User: What is the target, and where does the binder sit?

Expert: It is a transcriptional repressor, or possibly one domain of it, from a Candidatus Saccharibacteria bacterium. Two helices of a minibinder lie across a site combining charged helical surfaces, an exposed loop tryptophan and a hydrophobic patch near the target's C-terminus. All structures and binding effects here are computed, not measured.

User: The target sequence is MDFMIDQKFKETLKRAGYKLTAERAEIFRLISKSHTPLSPVELSKLTEGRMAESTVYRNIDILEEIGTISRVYTGWKFRLELSDLFRGHHHHMLCQNCGGIINFEETPAFLRELEKISKDNGFSLSSHVLELAGLCKNCRSITSAYA

The starting binder is VDIEELRRLLEKYIALLKLIEQFENDEQEALREMKYYSYWAQEDDDDYYRRRARRYLRHAIRGYYYVRRQLPRLFYMANRLYQRIMYVLSQ

Predicted starting complex, target first:
Amino acid sequence: MDFMIDQKFKETLKRAGYKLTAERAEIFRLISKSHTPLSPVELSKLTEGRMAESTVYRNIDILEEIGTISRVYTGWKFRLELSDLFRGHHHHMLCQNCGGIINFEETPAFLRELEKISKDNGFSLSSHVLELAGLCKNCRSITSAYA
Amino acid sequence: VDIEELRRLLEKYIALLKLIEQFENDEQEALREMKYYSYWAQEDDDDYYRRRARRYLRHAIRGYYYVRRQLPRLFYMANRLYQRIMYVLSQ
């Protein structure tokens, strides 16, 4: 875990009136290290029995409440990732069939296009939200099979 | 035996089995979420936290029933694809 991110996490907990516990630190660390957003069940498995499943859910709720992690919803399920405050700006492609999540960052060219659209409308752009919905590679092959 | 047709069908079959496994995992995840949040939707001392648990519970219930509706369709598709593979192998 990056030392700067770890310090920011500790400060965020303290400011919100929560103690830094080994369980909270482990949950945050596991989410921080994951290449893909995690489910609570996957997270619980990664703790290898060091904490009860109810403790995992309790701390997920706390960490989300204080803004250190976020739930990414895919319609019928959610996954957990670091919040934008800790990970930086990024966006998601959501597979409408399987609920898979692909992270992506916009290109500078795309951001310039958004700024141009804003300028042409006399709008001062401060933020944007982008979420793409479609089919992942696996689900595209399945959909073709039964059509 | 048409080897290219067989390869194409097997690739789709494997992809379908992966999707079935993912939905089966999603079902189990939804059940665990329902168990956790149904308890706190009733037992949390704070009304704000009880209402929050109720929102999460509703989402988990909807997810559970969505997955249960999809699984029979996927199993049916898998059976049809398996039968097609067996036919190609018999040629």

Each variant changes the best binder so far, the incumbent. What does L19K+G63M do?

Expert: It is predicted to be strongly deleterious, with no reliable binding pose. Binder L19 rests against target C98 and I142, a patch probably unsuited to lysine's charge. Methionine may also crowd target W76, which G63 only grazes.

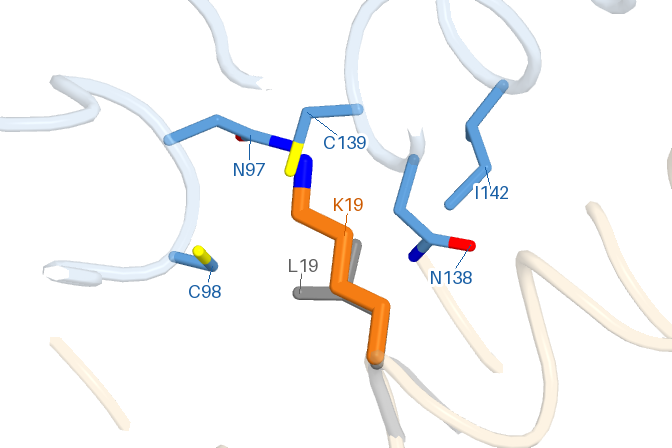
L19K overlaid on the earlier pose near target C98 and I142, with the old side chain gray, the new orange and target residues blue. In every panel, a dashed line is a polar contact in that particular model; some don't hold up in repeat predictions, and the text doesn't count them.

User: And Y36H+V67Q?

Expert: Predicted binding is far weaker, and placement becomes uncertain. Binder Y36 lies against target S54 and Y57 and hydrogen-bonds to the R58 backbone; V67 brushes target W76. Both replacements are more polar, perhaps weakening this packing.

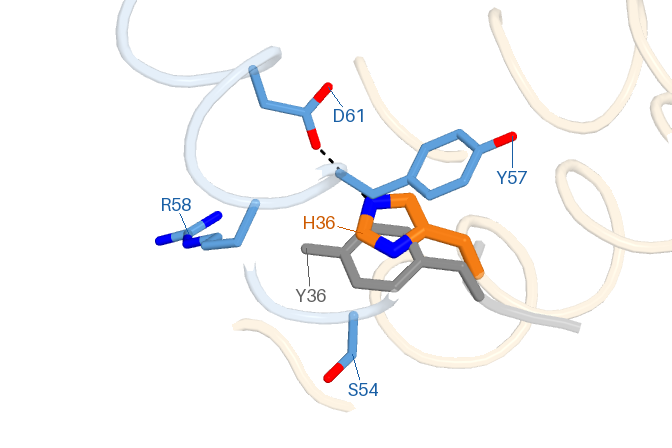
Y36H beside target S54, Y57 and R58.

User: What about A15F+D26S+E29Y?

Expert: These are predicted to destabilize the complex severely, leaving no dependable pose. Binder D26 and E29 both form salt bridges with target R79, which neither replacement can do. Phenylalanine also adds bulk where A15 meets target N138 and I142.

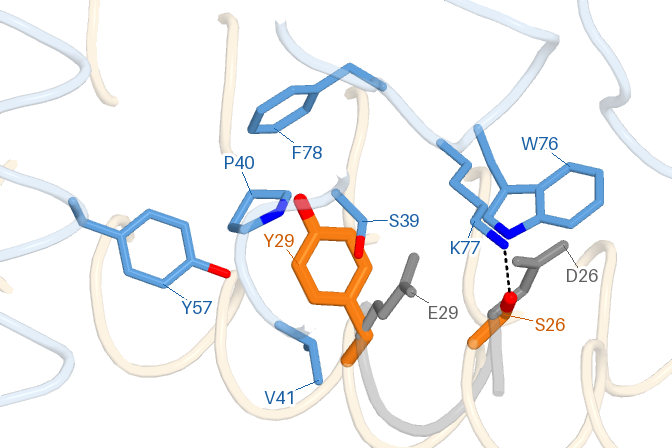
E29Y and D26S near target S39, V41, W76 and K77.

User: Q22Y+Y37F?

Expert: The pair is predicted to be highly deleterious, with no clear docking. Binder Q22 hydrogen-bonds to the target's C98 backbone, and Y37 to target D61 and R71. Phenylalanine lacks the hydroxyl for those latter bonds, a plausible cost.

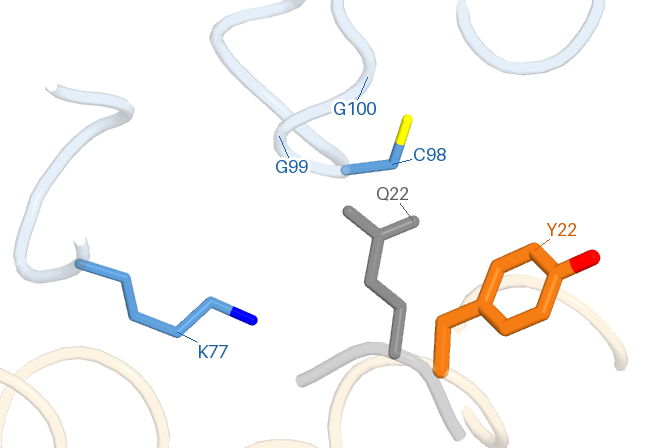
Q22Y beside target K77 and C98.

User: How does L16Y+Y36F fare?

Expert: It is predicted to be neutral, so the incumbent stays. Binder Y16 touches target I142 as leucine does. F36 loses the bond to target R58 but packs against E53, S54 and Y57, suggesting the ring matters more than the hydroxyl.

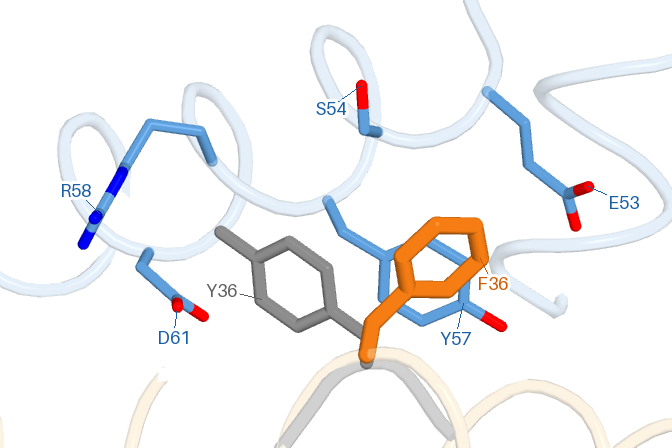
Y36F beside target E53, S54, Y57 and R58.

User: E29K+Y49N+Y66R?

Expert: Predicted binding is much weaker, with no trustworthy pose. Lysine replaces the binder acid paired with target R79, plausibly causing repulsion. The other changes remove tyrosines that contact target E65 and W76, respectively.

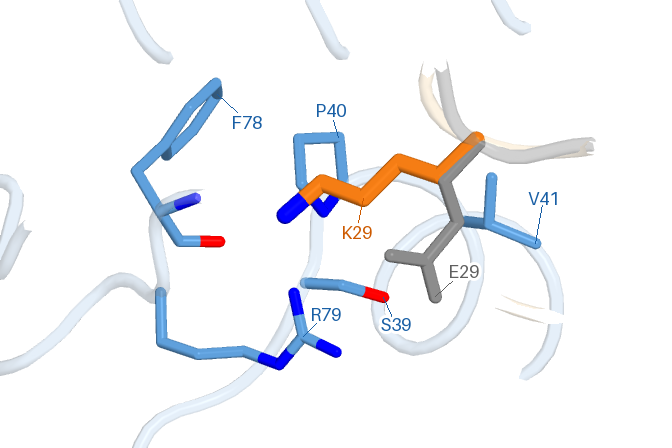
E29K overlaid on the earlier pose near target S39, V41 and R79.

User: What happens with R32F+G63H+Y66P?

Expert: A large destabilization is predicted, and the binder shifts. F32 packs against target E53 and Y57 but forfeits arginine's salt bridge to E53. Binder H63 reaches target W76 and K77, while F23 and P66 lose hold of W76. Proline may also distort the second helix.

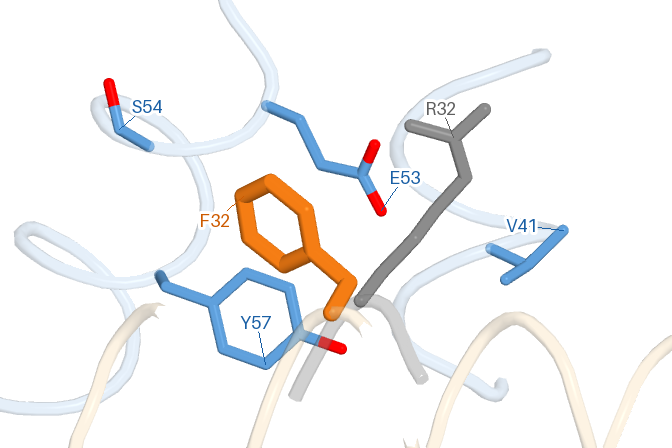
R32F beside target E53 and Y57.

User: And E29S+V67I?

Expert: This variant is predicted to be deleterious. Binder S29 still touches target V41 but loses glutamate's hydrogen bond to S39 and salt bridge to R79. Binder I67 packs against target W76, while D26 loses its bond there. The lost polar links probably outweigh the added packing.

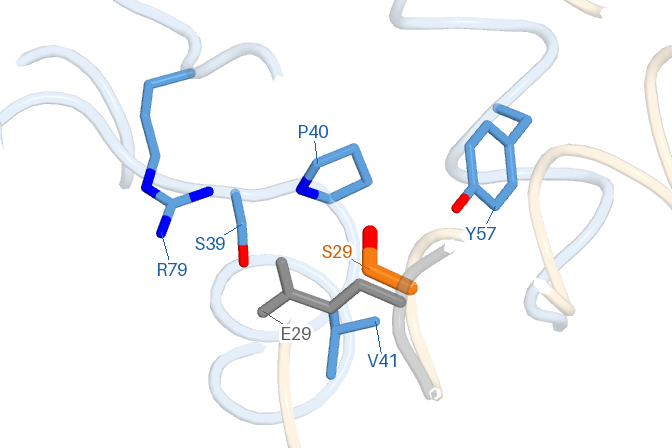
E29S near target S39, V41 and R79.

User: K12R+E33N+Q70K?

Expert: Predicted binding is stronger, making this the new incumbent. Binder N33 retains glutamate's packing against target Y57 and F78 and adds hydrogen bonds to Y57. A neutral amide may suit that aromatic setting better, though no variant isolates it. Binder R12 keeps lysine's contact with target A145, and K70 newly grazes target N97.

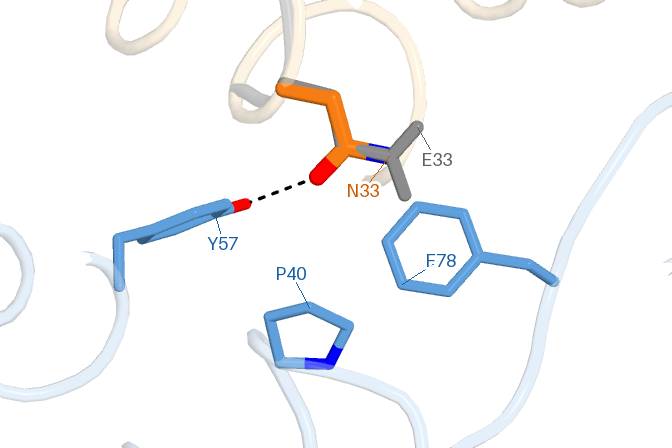
E33N beside target Y57 and F78.

User: What about R12P+A15L+Y37F?

Expert: The combination is predicted to be strongly deleterious. Binder P12 still meets target A145 but may strain the first helix. L15 loses alanine's backbone hydrogen bond to target N138, and F37 loses tyrosine's bonds to target D61 and R71. Both binder salt bridges to target R79 also disappear.

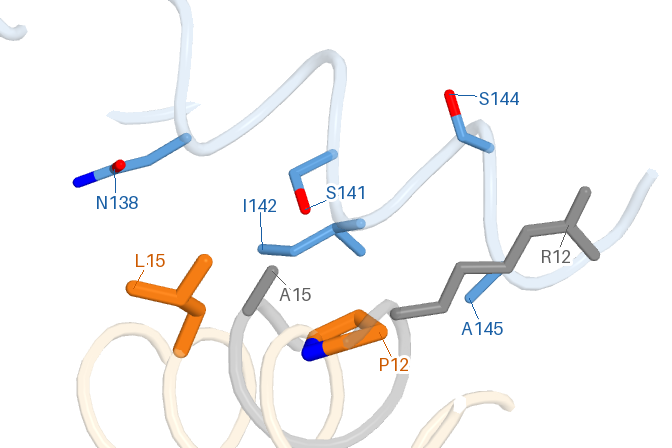
A15L and R12P near target N138, I142 and A145.

User: Y48R+G63S?

Expert: The predicted effect is neutral, and neither change is kept. Binder position 48 makes no lasting contact either way. S63 gains packing and a hydrogen bond to the target's W76 backbone, perhaps offset by binder H59 losing its contacts with target G75 and W76.

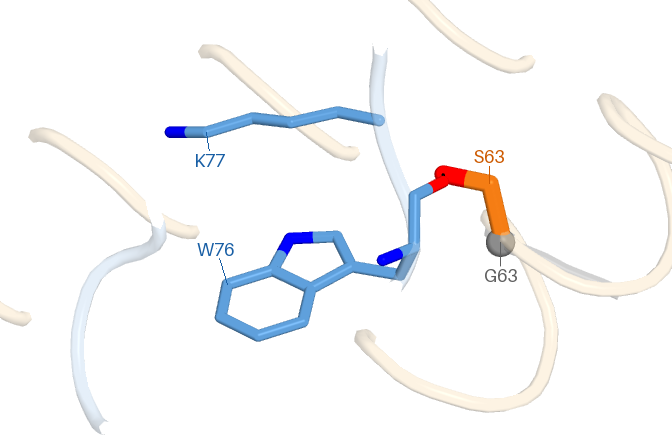
G63S beside target W76 and K77.

User: A15E+F23L?

Expert: Together they are predicted to destabilize the complex greatly. Binder E15 loses the bond to target N138 and puts charge beside hydrophobic I142. Binder L23 gives up phenylalanine's packing against target W76, and D26's bond to that tryptophan goes too.

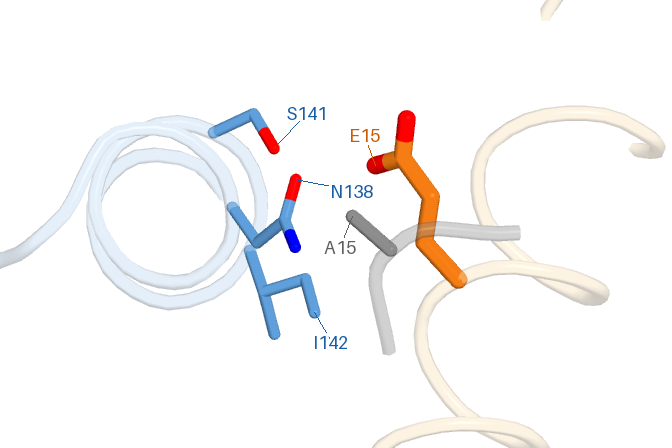
A15E near target N138 and I142.

User: How about L16V+F23Y+N33V?

Expert: Far weaker binding is predicted. Binder V16 still touches target I142, but Y23 trades packing on target W76 for a bond to the N97 backbone. Binder V33 keeps contact with target Y57 and F78 without asparagine's hydrogen bonds, suggesting packing alone may not suffice.

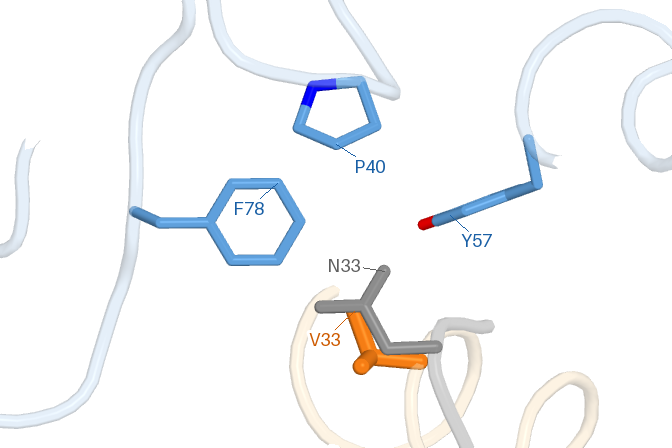
N33V beside target Y57 and F78.

User: A15Y+F23L+Y56R?

Expert: This is predicted to be highly deleterious. Binder Y15 loses the bond to target N138, and L23 again misses target W76. Binder R56 gains salt bridges to target D61 and E64, but sets positive charge beside R71, where tyrosine packs and hydrogen-bonds.

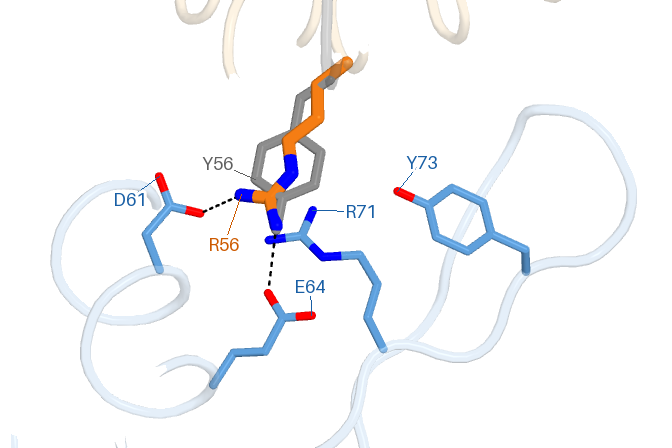
Y56R among target D61, E64 and R71.

User: And R32K+G63L?

Expert: Predicted binding drops sharply, with no convincing pose. Lysine keeps the charge that binder R32 pairs with target E53, though with less reach. Leucine may crowd target W76; serine is tolerated at binder position 63, whereas every larger replacement accompanies a loss.

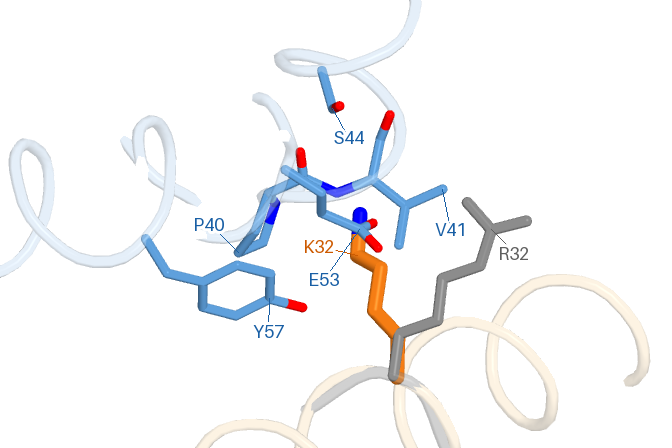
R32K overlaid on the earlier pose near target V41 and E53.

User: What does Y49R+H59F do?

Expert: It is predicted to be beneficial and becomes the incumbent. Binder F59 gives up histidine's hydrogen bond to target G75 but extends its packing from Y73, W76 and K77 to include G75 and F78. R49 loses tyrosine's contacts with target E65. Phenylalanine's fit in this aromatic nook is the likelier explanation, though the changes are not separated.

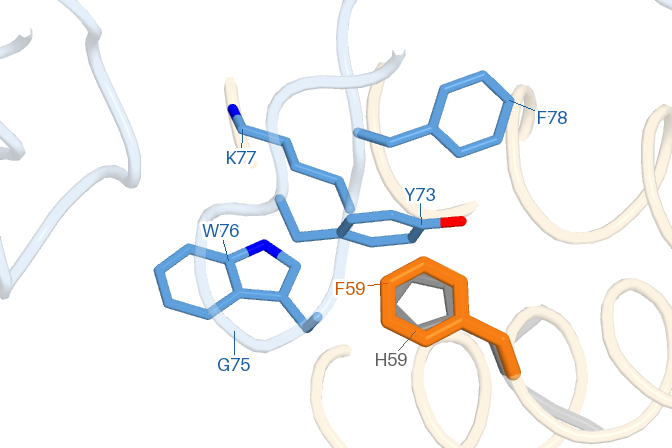
H59F among target Y73, G75, W76, K77 and F78.

User: Which design is best overall, and what does this target want?

Expert: The best carries K12R+E33N+Y49R+H59F+Q70K, with stronger predicted binding than the start and a confidently modelled interface.

Its sequence is VDIEELRRLLERYIALLKLIEQFENDEQEALRNMKYYSYWAQEDDDDYRRRRARRYLRFAIRGYYYVRRKLPRLFYMANRLYQRIMYVLSQ

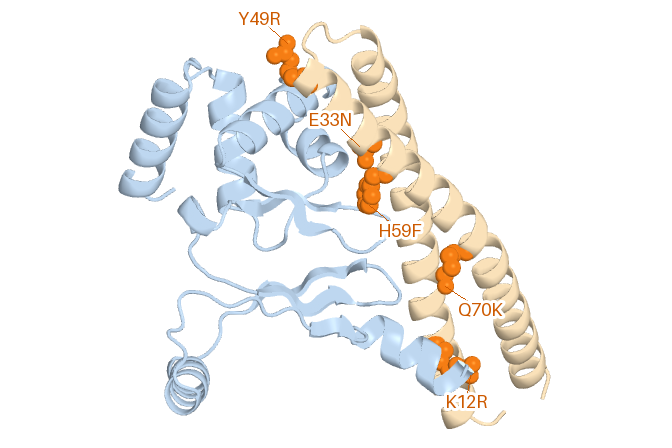
The final complex, with the target pale blue, the binder pale orange and side chains that differ from the start as orange spheres.

The predictions favor binder aromatics F23, F59 and Y66 around target W76, and small A15 with hydrophobic L16 and L19 against target I142. They favor acids at binder 26 and 29 facing target R79, and arginine at 32 facing target E53. Around target Y57, they favor a neutral amide at binder 33 and tyrosine or phenylalanine at 36, with tyrosines at 37 and 56 bonding to target D61, E64 and R71.

They disfavor bulk at binder 15 and 63, loss of the acid at 29, replacing F23, removing Y37's hydroxyl and putting proline in the helices. Since every variant combines changes, each of these preferences remains an inference.